The target is a nucleotide-binding protein from Streptomyces (annotated as truncated by insertion of ISSav4C), possibly a single domain of it.

Target sequence: MLKEIATRFRTREVRSGQVLFEAGQPVTEAYVIAHGRFTRYTAGKYGEEETIGVVTDGDQMGDEAIGQSDPLWLSSVRAETAGVVLVLPWDVVTEFTERVPSLAAHLVGLR

Starting antibody Fv, numbered sequentially along each chain: VH: DVKLVESGGGLVKPGGSLKLSCAASGFTFSDYYMSWVRQTPEKRLEWVAIIGFEGIDIYYSDSVKGRFTISRDNAKNTLYLQMSSLKSEDTAMYYCTRERNDKRPTYAFDYWGQGTSVTVSS VL: DIQMTQSPASLSASVGETVTITCRASGNVHKKLAWYQQKQGKSPQLLVYNAKNLADGVPSRFSGSGSGTQYSLKINSLQPEDFGSYYCQHGYFYSFTFGGGTKLEIK

In silico complex, binder last:
């Protein structure tokens, strides 16, 4: 099971300043950071940023949307360094959580 | 001005090899994913391969996987496509393309070269 | 792989008319859909990306719309330079597929 999930990840290179996702956009993929430093933030009305935190190697994003109908990102994430992320399409996340309910419960519990 | 100039096309027999090149200018080459897209004689557009900023992220269409190799040389601002085990269905105009980068992947190609023609004739 | 069904394959219209070209995907492409124009003897040119964002320099008479599996390109008030071929393309997760194309001809 873990090996099958691992084969479904795709890599994506990122550059400093590159945005992974923005608040309010649909969750269409989940991420695991393989390498890099990223800022999690919210955008203000006039373009101001409010930093929420830093995410880095091994952190995952999108697991919080598991089980939600038409989930949206609650915050934005931008690369502060060059790096690599592992990307899992949301259709694949749904497929695996439906096949393995214990995996879905585990991922939700890890939040 | 952004320019993409392909070269290296030609006539080749089935099973043969060719190496295509694409010279890029007018933009910071290493800031962009680069791709090859081909157009068949029937005017169908077919994606071939894509390569990330530093050549870590590489994907191929199933029709060329194992036969074609995409590469880039950021010091020379050049994209390559090494084609091997060529088949008649590889006959096409080959375009060098750049993925539009709005700080996020767009999966769309905003600049295309004029193409180089590859004919695989049995 | 996601299949792209583009319709119509051929379309005749007069200058000043409004036309719509459609593209249907066999699965959800999450608005990662682009439209291209190709004039005779030229390379394709990007018109629309992310389903509805106009590329640089594209006239506002072009508009894209859609979500999920259904997408459209609308051309208001056709101009002589708009005749040519049009292609849709999805690219979500580097699984790129083009539609079969629509040839737009002057009536």

All structures and binding outcomes described here are computed predictions, and none has been measured.

The first design, heavy G52I, is far less likely to bind, by the model, than the starting antibody, which remains the baseline. This CDR-H2 glycine only grazes target E13, and with isoleucine the antibody cannot be placed reliably. A branched side chain probably crowds the loop where it wraps around E13.

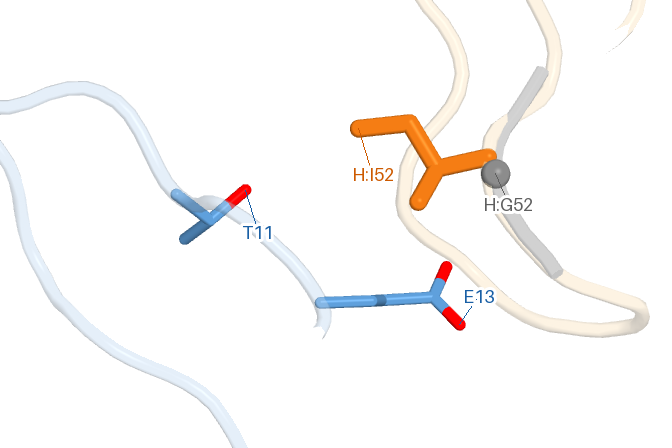
Heavy G52I superimposed on the baseline pose near target T11 and E13, with the old side chain gray, the new one orange and target residues blue. Dashes in these pictures mark polar contacts in a single prediction; a bond that most other predictions lack is treated as absent in the text.

Light H30K leaves predicted binding about the same and is not kept. The CDR-L1 histidine rests against target T28, whereas the lysine only brushes target D91. Hydrogen bonds appear from heavy Y59 to target T11 and from light Y92 to target E29, so the lost contact may be either minor or compensated.

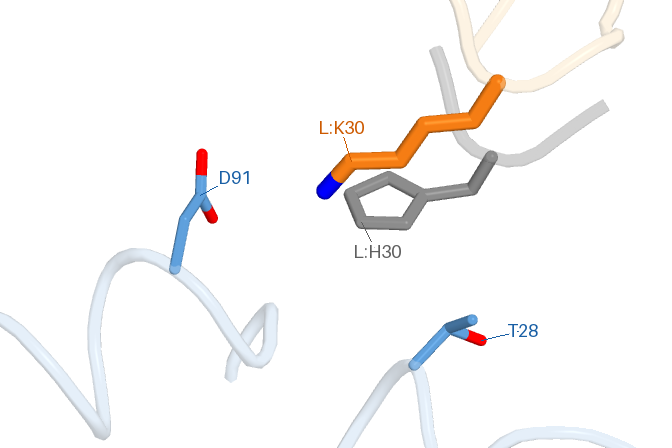
Light H30K with target T28 and D91.

Heavy G55K/light H30L is strongly disfavored by the calculation. Heavy G55 lies at the edge of target E13 in CDR-H2, and light H30 meets target T28, but the new design has no dependable pose. Since light position 30 has already accepted lysine, the glycine is the likelier sensitive site, although the pair does not separate them.

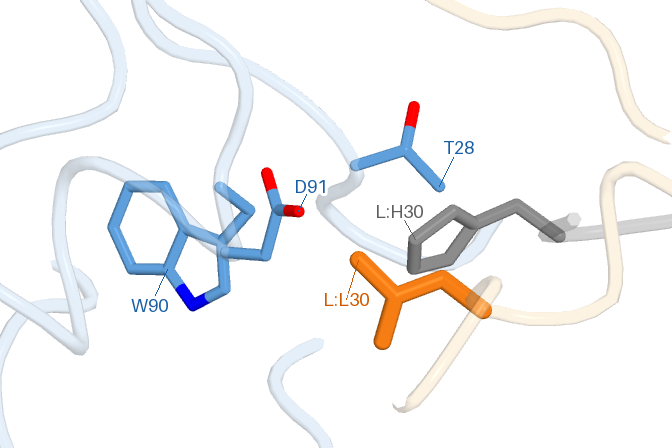
Light H30L with target T28, W90 and D91.

Heavy E54S/light K32R is predicted to strengthen binding and becomes the baseline. In CDR-H2, serine gives up the glutamate's salt bridge to target R15, keeps the backbone hydrogen bond to target E13 and adds a side-chain bond to it. A hydroxyl plausibly suits that acidic neighbor better than another carboxylate. In CDR-L1, the lysine has no steady partner, while arginine hydrogen-bonds to target T28 and forms a salt bridge with target E29. Heavy N101 also gains a bond to target Q18. Either mutation, or both, could account for the gain.

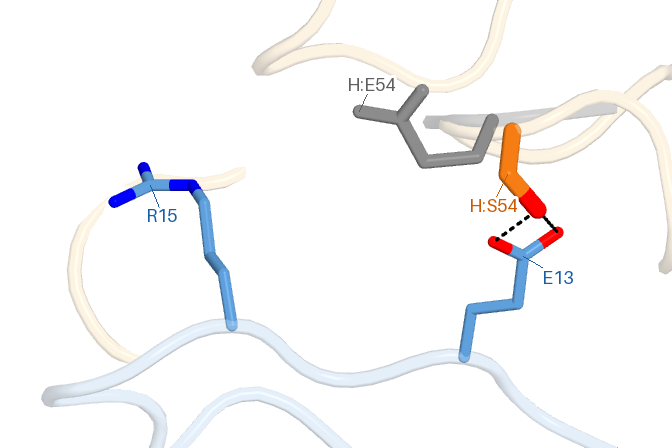
Heavy E54S with target E13 and R15.

With heavy E99Y, predicted binding is weaker, and the baseline stands. This CDR-H3 glutamate forms a salt bridge with target R12, and tyrosine finds no lasting contact in its place. Heavy Y33 also loses touch with R12, and heavy I56 and D57 lose backbone bonds to target E13. A new salt bridge from heavy R104 to target E22 does not make up the difference, suggesting that R12 needs its acidic partner.

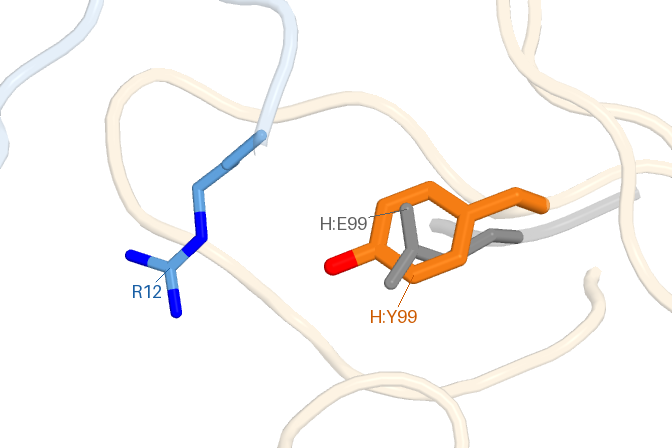
Heavy E99Y with target R12.

Heavy S54H/D102Y is computed to be highly unfavorable and is dropped. The serine hydrogen-bonds to target E13, while the CDR-H3 aspartate sits loosely beside target R15 and Q18. No reliable complex emerges with the two rings in their place. Either may be too bulky, and the lost aspartate charge may also matter.

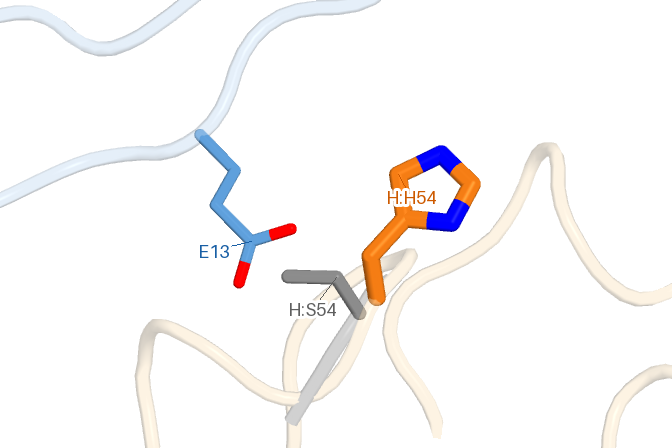
Heavy S54H with target E13.

For heavy F53Y/I56Y, the calculation shows no clear preference over the baseline, which is retained. Tyrosine 53 preserves the phenylalanine's packing along target E13, V14 and R15, and hydrogen-bonds to target R12 and Q18. Tyrosine 56 keeps the backbone bond to E13 and lies against that residue and target T11. The added CDR-H2 contacts bring no predicted gain, perhaps because burying hydroxyls costs about as much as their bonds return.

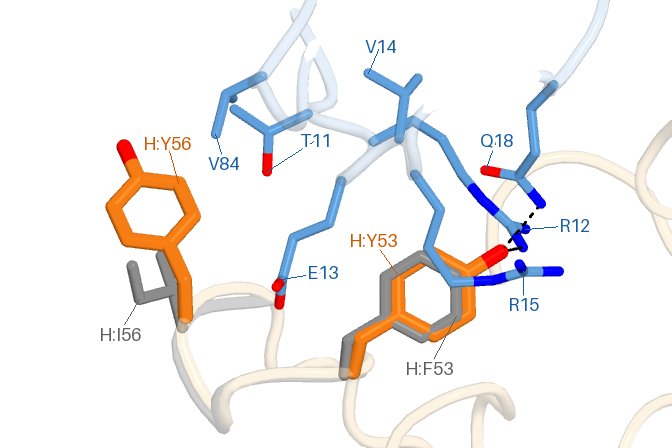
Heavy F53Y/I56Y with target T11, R12, E13, V14, R15 and Q18.

Heavy N101S is predicted to weaken binding and is set aside. The CDR-H3 asparagine hydrogen-bonds to target Q18, whereas serine bonds to target R15, and heavy Y59 loses its packing against target R10. The longer amide, able both to donate and to accept hydrogen bonds, seems the better match for the glutamine.

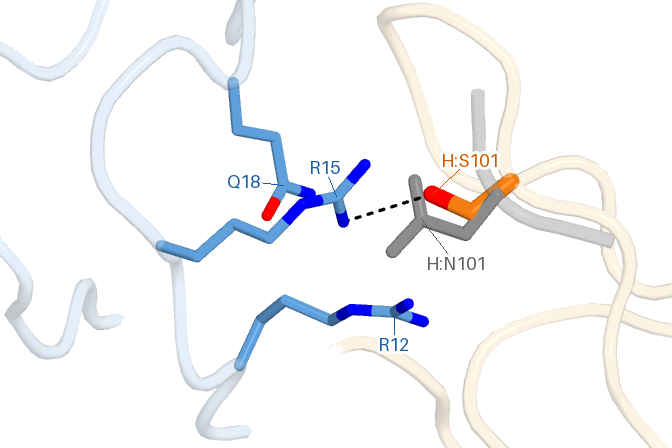
Heavy N101S with target R12, R15 and Q18.

Heavy F53K makes the antibody much less likely to bind, by the model. The phenylalanine covers target E13, V14 and R15, and with lysine the complex is no longer predicted with confidence. A flexible, charged chain probably cannot replace that flat surface, and it may be repelled by R15. The baseline keeps its phenylalanine.

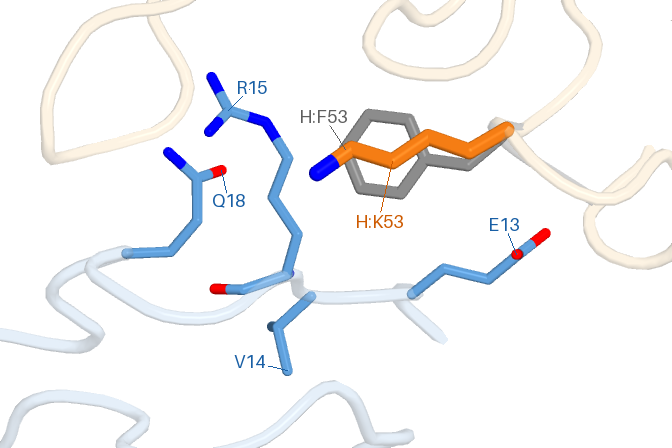
Heavy F53K superimposed on the baseline pose, with target E13, V14, R15 and Q18.

Light Y92F is favored by the calculation and is carried forward. The CDR-L3 tyrosine hydrogen-bonds to target E29 and touches target P89, while phenylalanine simply lies against E29. Heavy I56 also loses its backbone bond to target E13. These contacts do not explain the gain, though the hydroxyl may be dispensable when light R32 already pairs with E29.

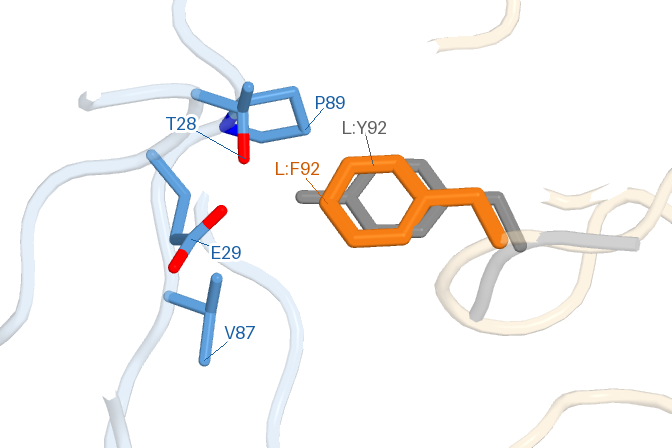
Light Y92F with target T28, E29, V87 and P89.

Predicted binding is far weaker for heavy Y33F/F53W, and neither mutation is kept. Heavy Y33, in CDR-H1, lies across target R12 and E13 and hydrogen-bonds to the E13 backbone, while heavy F53 covers target E13 through R15. The design yields no trustworthy pose. Losing the hydroxyl at 33 and enlarging the ring at 53 could each disturb the fit on this strand.

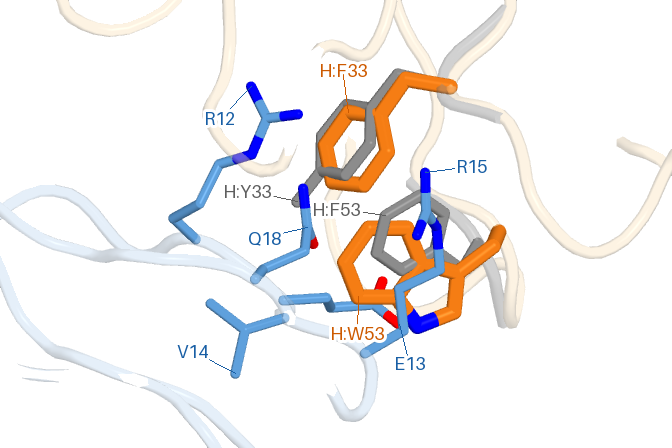
Heavy Y33F/F53W superimposed on the baseline pose, with target R12, E13, V14, R15 and Q18.

Light H30Y is computed to be roughly neutral, so histidine stays. Tyrosine keeps the contact with target T28 and extends to target P26, but heavy K103 loses its packing with target V19 and its salt bridge to target E22. With lysine and tyrosine both tolerated, light position 30 appears to be a permissive one.

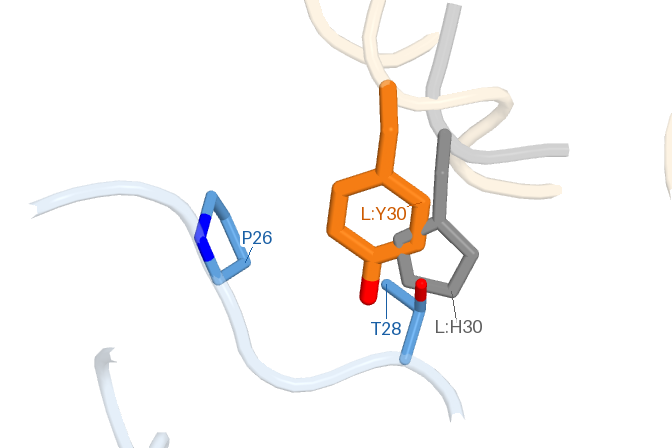
Light H30Y with target P26 and T28.

The calculation strongly disfavors heavy G55F, leaving the baseline unchanged. Glycine only skims target E13, phenylalanine makes no persistent target contact, and nearby heavy D57 loses its packing against E13. This single mutation shows the position to be sensitive by itself. Glycine may permit a CDR-H2 turn that other residues strain, which would also fit the earlier result with G55K.

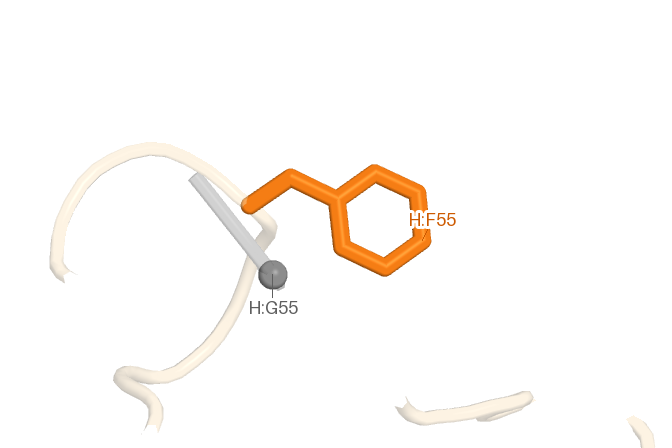
Heavy G55F, with no target residue close enough to be drawn.

With light F93I, predicted binding is stronger, and this design becomes the baseline. The CDR-L3 phenylalanine contacts target R10, R12 and V87. Isoleucine keeps R10 and V87 and trades R12 for target P89, suggesting that a compact aliphatic group fits the valine and proline patch better. In CDR-H3, heavy D102 gains a backbone bond to target Q18 and heavy R104 a salt bridge to target E29, although heavy D57 loses a backbone bond to target E13.

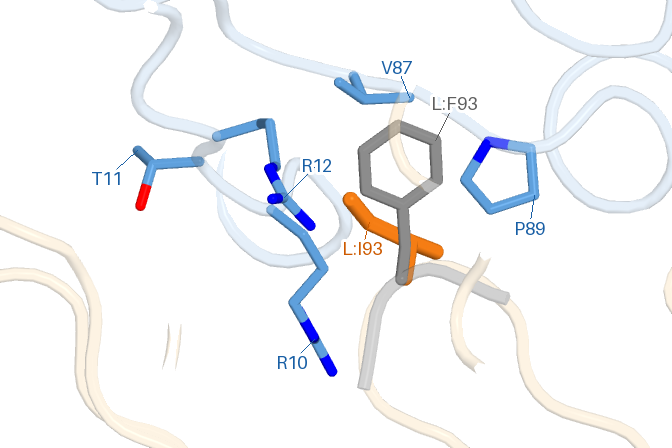
Light F93I with target R10, T11, R12, V87 and P89.

Heavy Y33N/D102H is predicted to weaken binding sharply and is discarded. The tyrosine lies on target R12 and E13 and bonds to the E13 backbone, and the aspartate's backbone bonds to target Q18. The model finds no convincing placement for the new design. Asparagine is probably too short to do the tyrosine's work, but both positions have changed only alongside other mutations, so neither can be singled out.

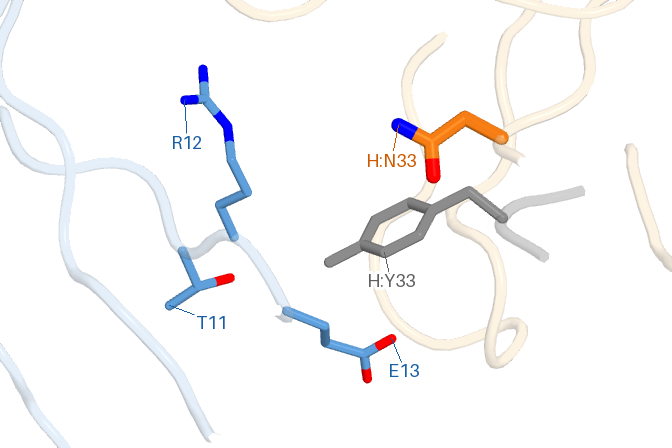
Heavy Y33N with target T11, R12 and E13.

Heavy N101S/P105G is much less likely to bind than the baseline, by the model. Serine again bonds to target R15 without reaching target Q18, and glycine gives up the proline's contact with target R12. Neighboring heavy D102, K103 and R104 lose their links to target Q18, E22 and E29, respectively. N101S is already unfavorable alone, and removing the rigid proline may further loosen CDR-H3. Neither is kept.

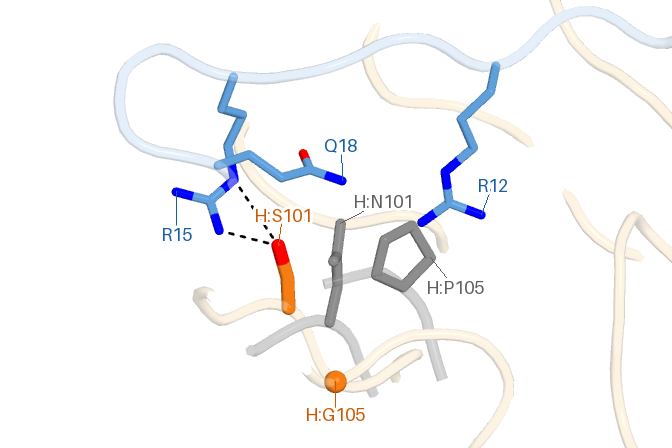
Heavy N101S/P105G with target R12, R15 and Q18.

Heavy R104I/light R32K is computed to be unfavorable, so both arginines stay. Heavy R104 rests on target V19, hydrogen-bonds to target Q25 and the target L20 backbone, and pairs with target E29. Isoleucine offers only packing, against V19 and target E22. Light K32 touches target T28 but lacks the arginine's hydrogen bond to it and its salt bridge to E29. E29 thus loses both positive partners, a plausible cause that cannot be assigned to one mutation.

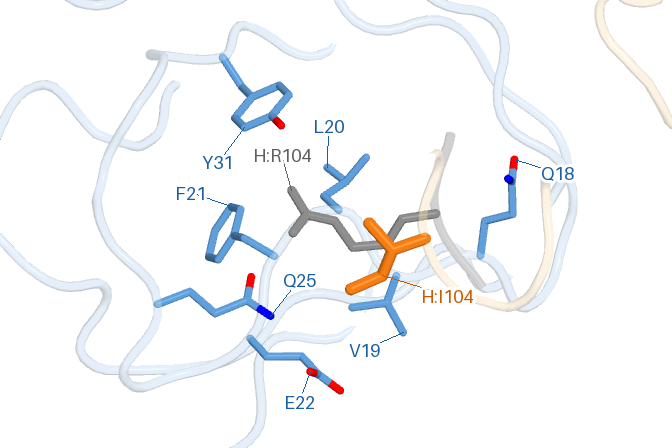
Heavy R104I with target Q18, V19, L20, F21, E22, Q25 and Y31.

Heavy I56K/Y107W is favored by the calculation and becomes the baseline. In CDR-H3, the tyrosine scarcely reaches target R12, whereas tryptophan lies against it, offering a broad aromatic face of the kind that suits arginine. In CDR-H2, isoleucine only grazes target E13 and lysine has no steady contact, though a close approach between the like charges of heavy D57 and E13 disappears. Light Y94 gains packing with target T11, and light F92 loses contact with target P89. Better packing and eased repulsion may both contribute, and the mutations are not tested apart.

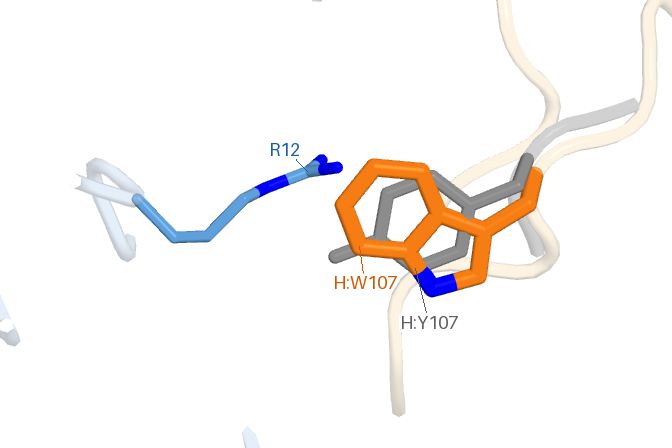
Heavy Y107W with target R12.

This last design is the best overall. It carries heavy E54S/I56K/Y107W and light K32R/Y92F/F93I, has a confidently modelled interface, and is far more likely to bind than the starting antibody, by the model.

Final sequence: VH: DVKLVESGGGLVKPGGSLKLSCAASGFTFSDYYMSWVRQTPEKRLEWVAIIGFSGKDIYYSDSVKGRFTISRDNAKNTLYLQMSSLKSEDTAMYYCTRERNDKRPTWAFDYWGQGTSVTVSS VL: DIQMTQSPASLSASVGETVTITCRASGNVHKRLAWYQQKQGKSPQLLVYNAKNLADGVPSRFSGSGSGTQYSLKINSLQPEDFGSYYCQHGFIYSFTFGGGTKLEIK

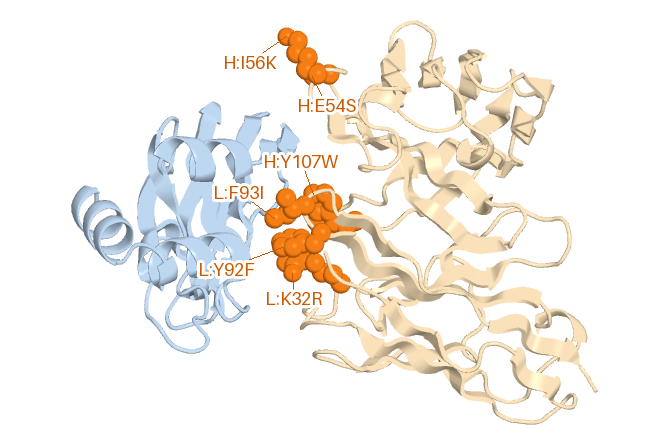
The final complex, with the target pale blue, the antibody pale orange and the side chains that differ from the start shown as orange spheres.

The predictions favor a binder that follows the target from R10 to R15 with aromatic surfaces and well-placed hydrogen bonds. Target R12 is best served by an acid at heavy 99, with heavy P105 and W107 packed against it. Around target E13, the favored arrangement is tyrosine at heavy 33, phenylalanine or possibly tyrosine at heavy 53, serine at heavy 54, and glycine at heavy 52 and 55. Heavy D57 and Y59 hold target T11 throughout the best design's grip on this strand, though neither is varied.

Along the adjoining target loop, the calculation prefers asparagine at heavy 101 for Q18, and arginines at heavy 104 and light 32 for the region from V19 to E29. It favors phenylalanine over tyrosine at light 92, and isoleucine over phenylalanine at light 93, beside target V87 and P89. Light 30 and heavy 56 appear to allow more variety.

The changes to avoid, by these predictions, are bulk at the CDR-H2 glycines, lysine at heavy 53, loss of the acid facing target R12 and shortening of heavy N101. Replacing heavy Y33, D102, R104 or P105 also looks risky, although that evidence comes only from paired mutations. Extra contacts alone do not ensure stronger predicted binding.